Shaping a nanobody against a DUF4314 protein

A phenylalanine in a loop stood out at this site on the target, a DUF4314 domain-containing protein from Planctomycetaceae. Every CDR loop of the starting nanobody reached its ring, as did the framework. All the structures and binding outcomes here were predicted by computer, not measured.

Target sequence: MAGKTLTKLTAGTKVRVKDGTPLPEFPDTDCGGWTGEIMEHIGKKSSPRYVLQWDDNTVAQFDEEYIAQCEEKKLFHLMACFEAEELEVAE

Starting nanobody: QVQLQESGGGLVQAGGSLRLSCKASGIILSDYFTTWYRQAPGKERELVALISSGGRTVTVDSVKGRFTISRDNVQNTVYLEMNNLKPEDTAVYYCNARDFFPEFDYWGQGTQVTVSS

Predicted starting complex, target first:
């Protein structure tokens, strides 16, 4: 598949969230610069969304309040979901 | 009707090993994110390990290198292999299945793990 960002964001690709990107489900939290790697993708081929596993450096900054809020929302604090346009490849 | 049934808990000496099983009926676990949680008396339930629908695994730091989550799609069963067990691992262990953005999720009834020193 030759989509611009679809074929470049395969599982295991290390990524960084672009500056100014709000954390999904937490609109007051800017997660620009947070890093992780692609686990899998969901959604349509023309508008894919990617599930990221946060890396250890990113997880280390989470406090107990954030983790509890994730559990309340039935979200996994160890991961998040973004559109390809919100991510950039990192090494 | 969806059911998650945990088994494999018990009493074990520190340094020992156990394998927990979570057998599902009514759903196909490879369509879900399947998670082991644990809850020690008087504490909040905490995530221990997760296997994604695509088969990728995550473990929390406190059990990294000691616990391994896996899935057998033929048996529709998720496992938690626990090695080098410590008294602080003592808890009821729960299996949970959910979509990434769920409106609801599925829970087992739990299996007790007790690690004696």
């Amino acid at each position: 598949m030759a989509g611009k960002t679809l074929t470049k964001l395969t599982a295991g690709t290390k990524v960084r969230v672009k500056d100014g990107t709000p954390l999904p489900e937490f609109p007051d939290t800017d997660c620009g610069g947070w890093t992780g790697e692609i686990m899998e993708h969901i959604g349509k081929k023309s508008s894919p969304r990617y599930v990221l596993q946060w890396d250890d450096n990113t997880v280390a900054q989470f406090d107990e309040e954030y983790i509890a809020q994730c559990e309340e929302k039935k979200l996994f604090h160890l991961m998040a979901c973004f559109e390809a346009e919100e991510l950039e490849v990192a090494e | 009707q969806v059911q998650l049934q945990e088994s494999g808990g018990g009493l074990v000496q520190a340094g020992g090993s156990l394998r927990l099983s979570c057998k599902a009926s009514g759903i196909i676990l490879s369509d879900y994110f399947t998670t082991w949680y644990r809850q020690a008396p008087g504490k909040e339930r905490e995530l221990v390990a997760l296997i994604s629908s695509g088969g990728r695994t995550v473990t929390v730091d406190s059990v990294k290198g000691r616990f391994t989550i896996s899935r057998d799609n033929v048996q529709n069963t998720v496992y938690l292999e626990m090695n080098n067990l410590k008294p602080e691992d003592t808890a009821v262990y729960y299996c949970n299945a959910r979509d990434f953005f769920p409106e609801f999720d599925y829970w087992g009834q739990g299996t007790q793990v007790t690690v004696s020193s």

That phenylalanine, F76, formed a hydrophobic patch with the target's M79, covered by the binder's F33, L50 and F100. Around it lay charged target residues: E40 hydrogen-bonded to CDR2, E71 to framework Y37, and K74 paired with D105 of CDR3.

The first mutant, I28->L in CDR1, ranked about level with the start, which remained the running best. Neither side chain made steady contact with the target.

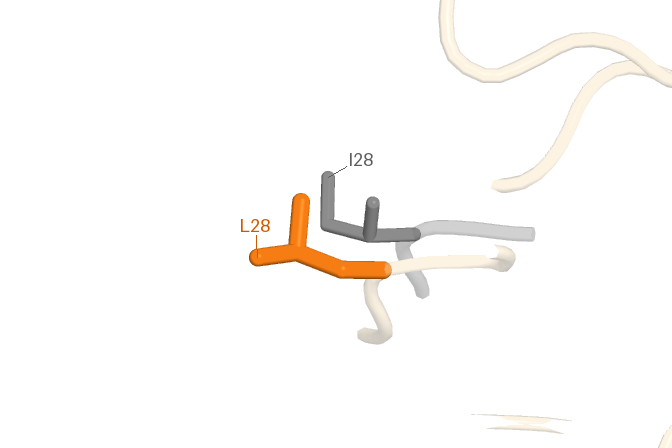
The I28->L replacement, with the old side chain gray and the new one orange; target residues, blue in close-ups, are too distant to appear. Only one of the repeated predictions is pictured each time, with dashes for its possible hydrogen bonds; a bond that most other predictions lack is treated as absent in the text.

R98->L in CDR3 ranked far lower. The arginine had hydrogen-bonded to the backbone of target K74 and lain against K74 and F76. Leucine's side chain cannot make that bond, which may be why the mutant could not be placed reliably.

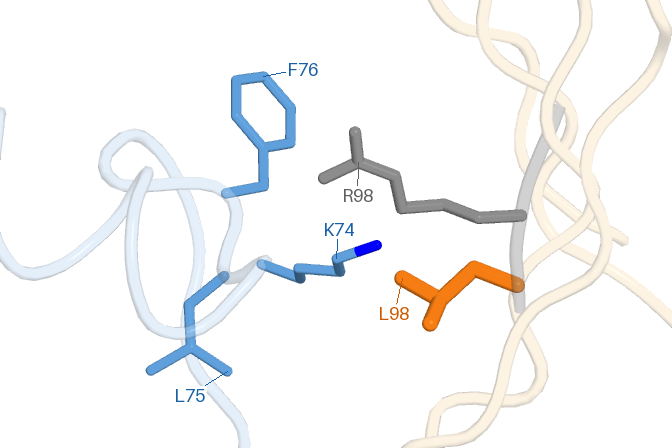
R98->L beside target K74, L75 and F76.

T35->S in CDR1 was predicted to improve binding and became the running best. Threonine had only grazed target F76, whereas serine settled against it. The binder's Y37 also gained contact with F76, its F33 with target V51, and its L47 with target L78. Removing a methyl group probably allowed a closer fit.

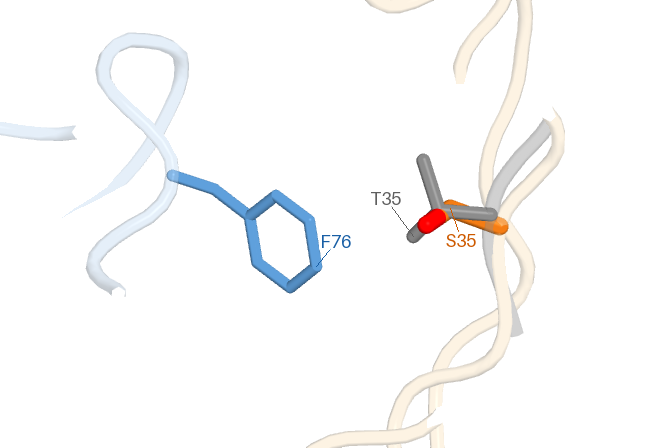
T35->S beside target F76.

S52->I in CDR2 ranked lower. A hydrogen bond to target E40 gave way to packing against M39, E40 and M79, and the binder's F33 lost touch with E40. The branched side chain may have crowded the glutamate.

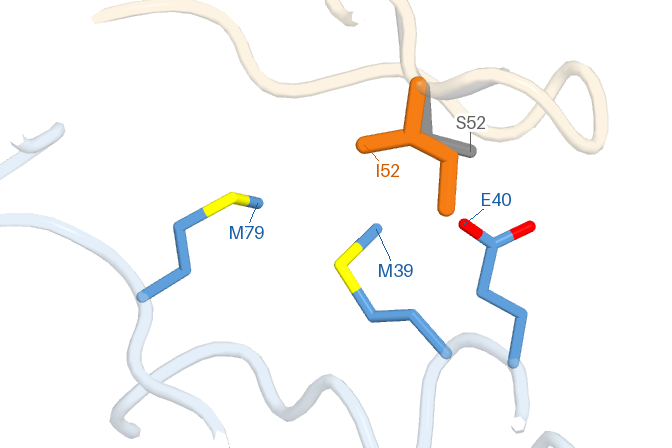
S52->I with target M39, E40 and M79.

The next mutant combined F33->Y, S53->V and F104->Y, one in each CDR, and ranked higher, so all were kept. Y33 hydrogen-bonded to target E40 and still covered F76 and M79, though no longer V51. V53 gave up serine's bond to E40, and Y104 brushed target K74, where phenylalanine had made no steady contact. Binder R98 traded a salt bridge with target E71 for a bond to the K74 backbone. Tyrosine plausibly suited the border between acid and hydrophobic patch, but this mutant alone could not assign credit.

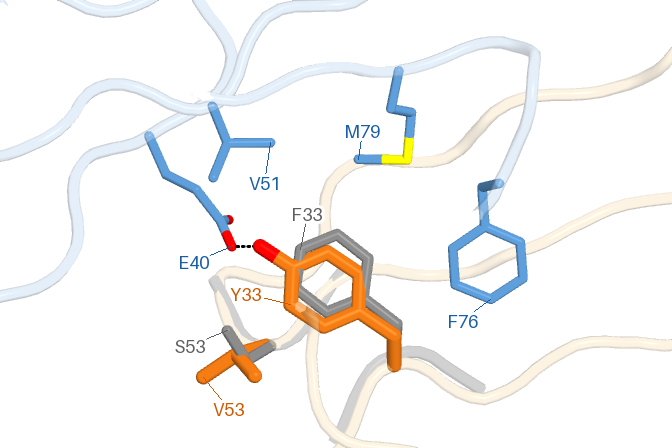
F33->Y and S53->V with target E40, V51, F76 and M79.

R56->W in CDR2 with D105->Y in CDR3 was predicted to impair binding severely. The new rings still rested on target M39 and K74 respectively, but the hydrogen bond to the M39 backbone and the salt bridge to K74 disappeared. Binder Y37 also let go of target E71. Packing apparently could not replace these polar links.

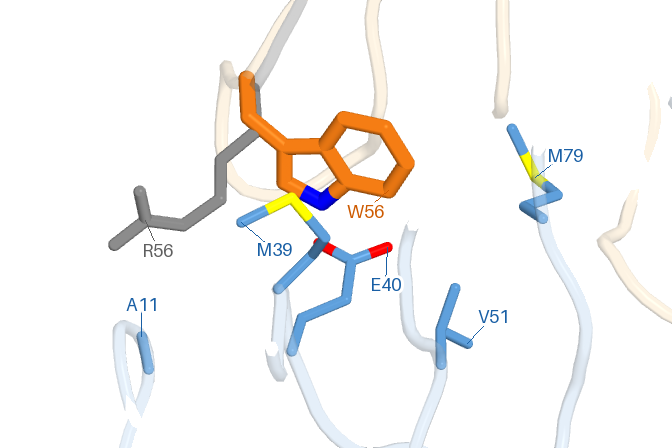
R56->W near target A11, M39 and E40.

L50->F and G55->R in CDR2, together with E103->Q in CDR3, ranked far lower, and no dependable complex emerged. L50 had sat on target F76 and M79, while G55 and E103 only skimmed E40 and K74. Crowding at position 50 was one possible cause.

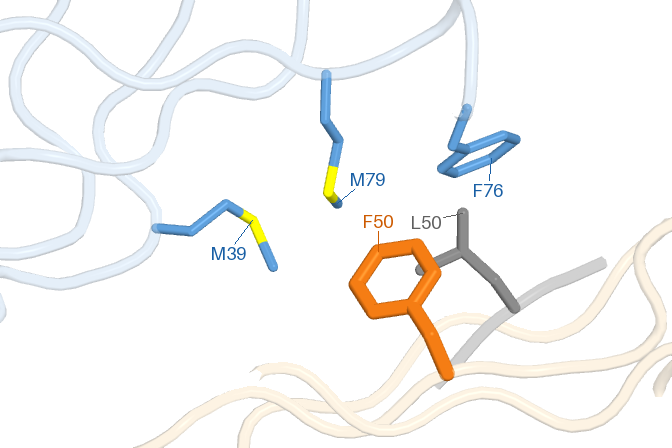
L50->F with target M39, F76 and M79.

S52->A and V58->A, both in CDR2, ranked higher and were carried forward. Position 52 lost its hydrogen bond to target E40, and position 58 kept contact with Q53 but left M39 and L78. The gains came elsewhere: binder R56 exchanged its bond to the M39 backbone for a salt bridge with target E37, framework K64 paired with target D56, and binder F100 reached target I42. Smaller side chains may have let the nanobody settle differently.

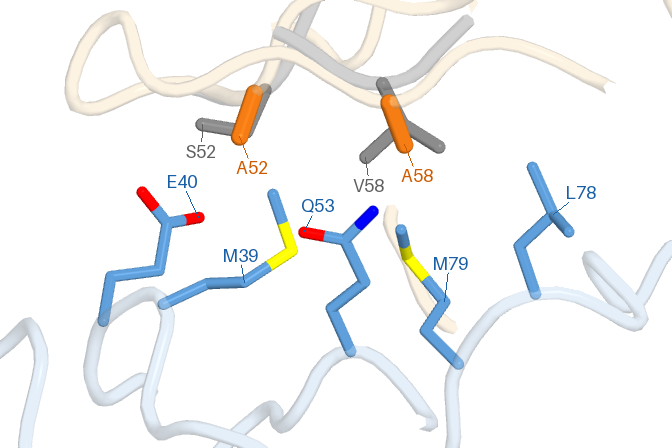
S52->A and V58->A with target M39, E40, Q53 and L78.

A mutant carrying R56->F, R98->K and F101->G ranked far below the running best, with its placement uncertain. It removed R56's salt bridge to target E37, changed the residue holding the K74 backbone, and deleted a CDR3 ring that had lain on target I42, R49 and C81. Any of these could have mattered.

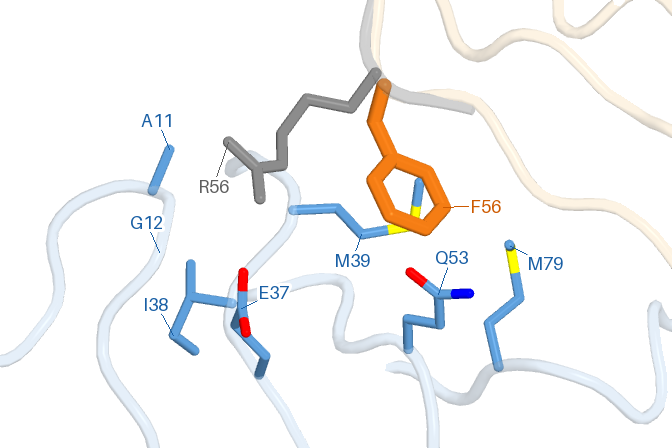
R56->F, laid onto the earlier design's pose, near target A11, E37 and M39.

Y33->F, a return to the starting residue, ranked far lower and left the binding mode unresolved. Only the hydroxyl that bonded to target E40 was removed. Phenylalanine had served while binder S52 and S53 held E40, so the hydroxyl probably mattered more with those serines gone.

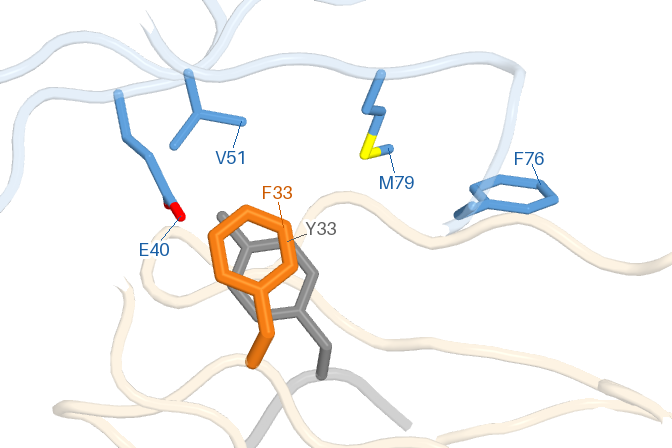
Y33->F with target E40, V51, F76 and M79.

Y33->L with F100->K was predicted to impair binding greatly, and yielded no reliable arrangement. Leucine could not supply the bond to target E40, while lysine put a charge where the CDR3 ring had nestled among target I42, V51, M79, A80 and C81. Both looked chemically ill-suited.

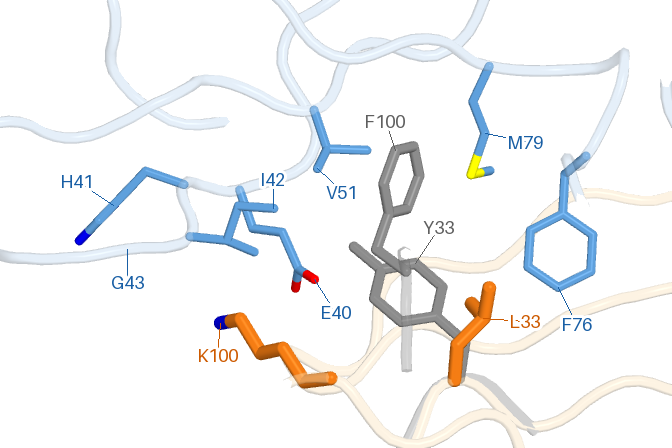
Y33->L and F100->K, laid onto the earlier design's pose, near target E40, I42, V51 and M79.

V53->R ranked lower. Arginine formed a salt bridge with target E40, which valine had hardly reached, but the binder's G54 lost its backbone hydrogen bond to E40 and its F100 slipped off target I42. The new charge pair seemingly cost more than it returned.

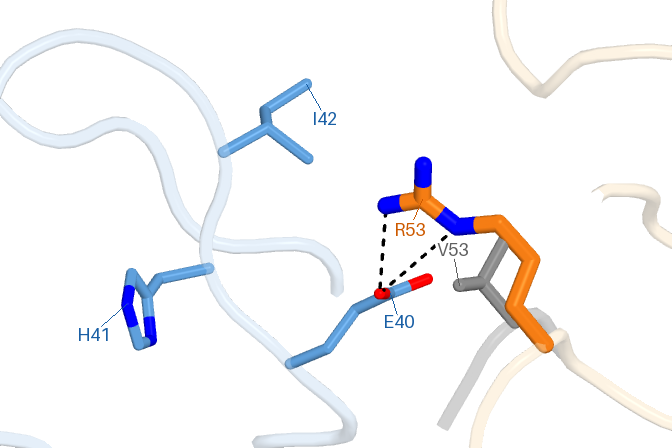
V53->R beside target E40, H41 and I42.

Pairing L50->I with V53->E gave a much lower ranking. Isoleucine kept leucine's contacts with target F76 and M79, but E53 brought a negative charge close to target E40, and binder F100 again lost I42. Repulsion was a likely contributor, though it was not tested alone.

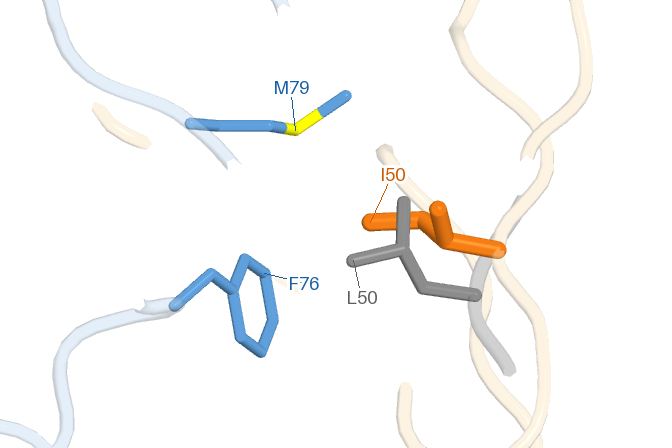
L50->I with target F76 and M79.

S35->G with D105->E ranked far lower. Glycine lost serine's contact with target F76, and the longer glutamate merely brushed K74 instead of forming a salt bridge. Binder Y37 and A58 also parted from target E71 and Q53. Keeping the charge at 105 did not preserve its pairing in this mutant.

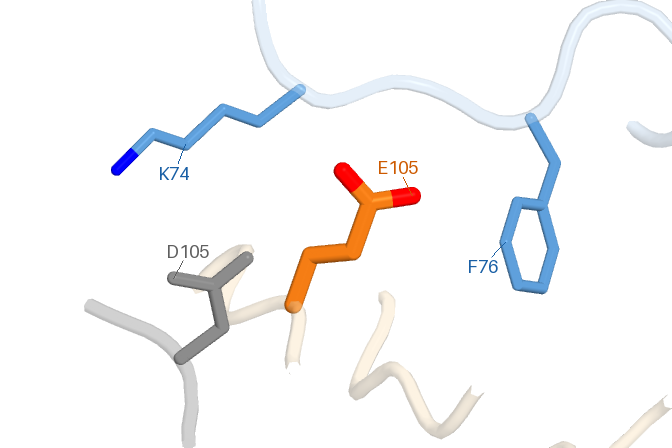
D105->E beside target K74 and F76.

V53->S, another reversion, was predicted to impair binding sharply, with no trustworthy placement. Valine had made only glancing contact with target E40, and serine had bonded to it in the starting design, so the contacts did not explain this result.

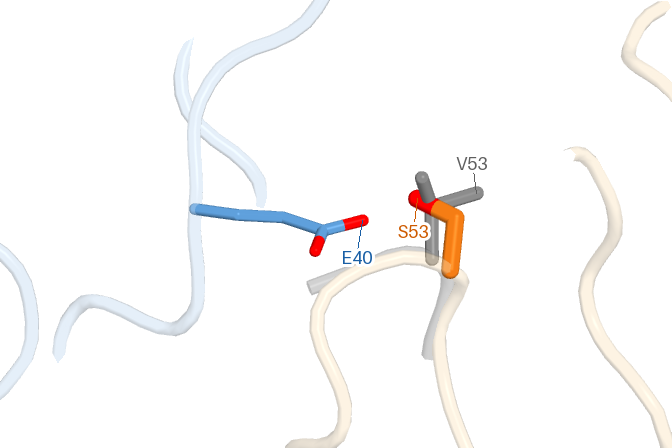
V53->S, laid onto the earlier design's pose, beside target E40.

Together, Y33->W, V53->Y and G54->D ranked far lower and produced no convincing complex. All sat by target E40, to which Y33 and the G54 backbone had hydrogen-bonded. Larger rings and an added acid may have crowded and repelled it.

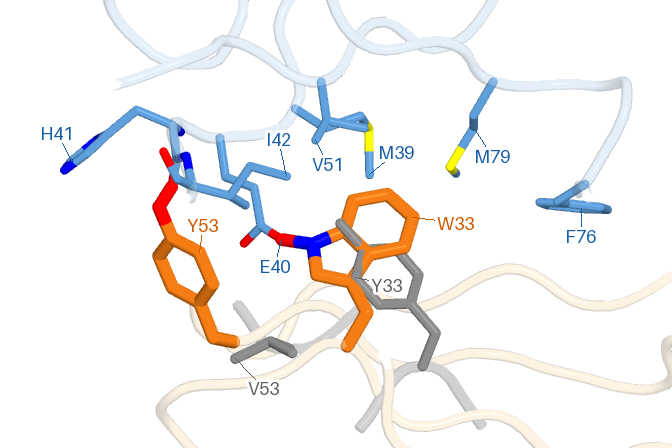
Y33->W and V53->Y near target E40, I42, F76 and M79.

The mutant with L50->H and F100->G also ranked far lower, its position on the target unclear. Histidine put a polar ring where leucine had covered target F76 and M79, and glycine removed the ring lying among I42, V51 and M79 to C81. Lost hydrophobic packing was the likely reason.

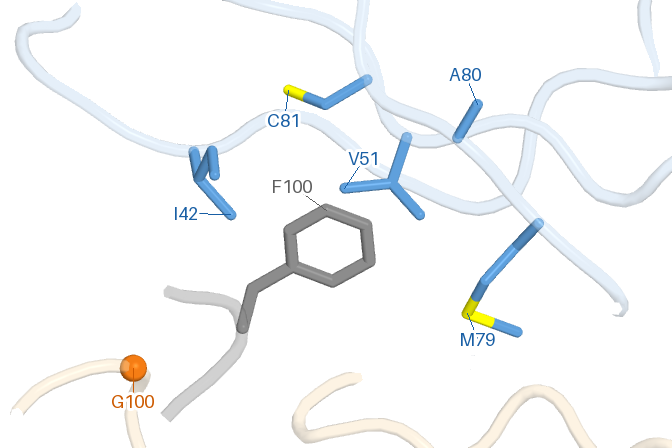
F100->G, laid onto the earlier design's pose, with target I42, V51, M79, A80 and C81.

Y33->H was predicted to impair binding heavily, and no clear binding mode was found. Histidine can form hydrogen bonds, but it is shorter and more polar than tyrosine, and perhaps could not reach target E40 while covering F76 and M79.

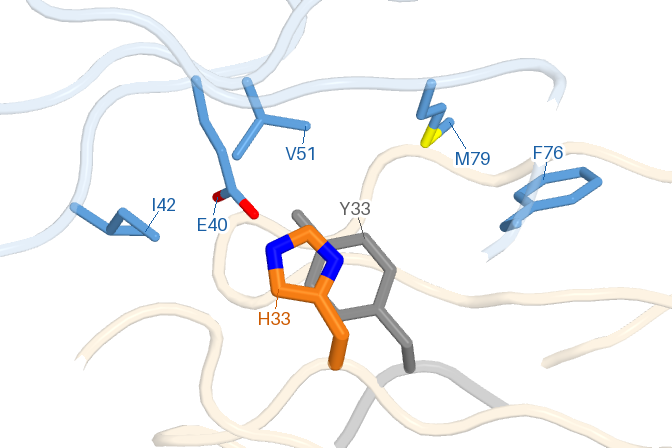
Y33->H with target E40, F76 and M79.

The best design overall carried F33->Y, T35->S, S52->A, S53->V, V58->A and F104->Y. It ranked far higher than the start, and its interface was predicted with confidence.

Final nanobody: QVQLQESGGGLVQAGGSLRLSCKASGIILSDYYTSWYRQAPGKERELVALIAVGGRTATVDSVKGRFTISRDNVQNTVYLEMNNLKPEDTAVYYCNARDFFPEYDYWGQGTQVTVSS

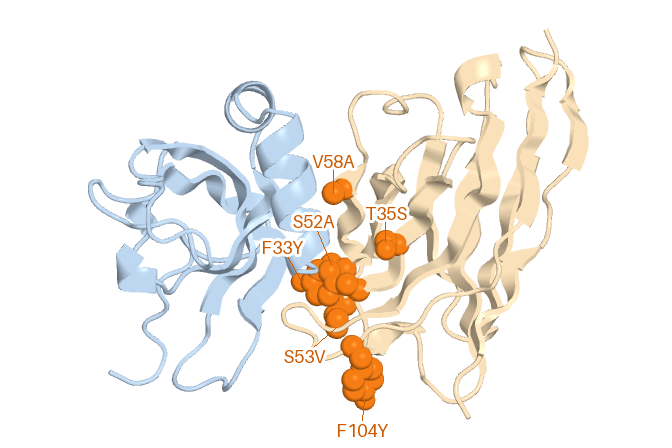
The final complex, with the target pale blue, the binder pale orange and side chains that differ from the start as orange spheres.

The predictions favored a binder that covered the target's hydrophobic patch with L47, L50, Y33 and F100, with F101 extending over target I42 and C81. Position 33 did best as tyrosine, offering a ring for the patch and a hydroxyl for target E40. Small side chains were favored at 35 and, as a pair, at 52 and 58, along with valine at 53. Around the rim, the favored design linked binder Y37 to target E71, G54 to E40, R56 to E37, K64 to D56, and both R98 and D105 to K74.

The predictions argued against bulk at binder position 52, arginine or serine at 53 in the final setting, and leucine at 98. Less directly, since those replacements came in groups, they also disfavored acids near target E40, stripping the ring from binder F100, and trading the rim's charged side chains for aromatic ones.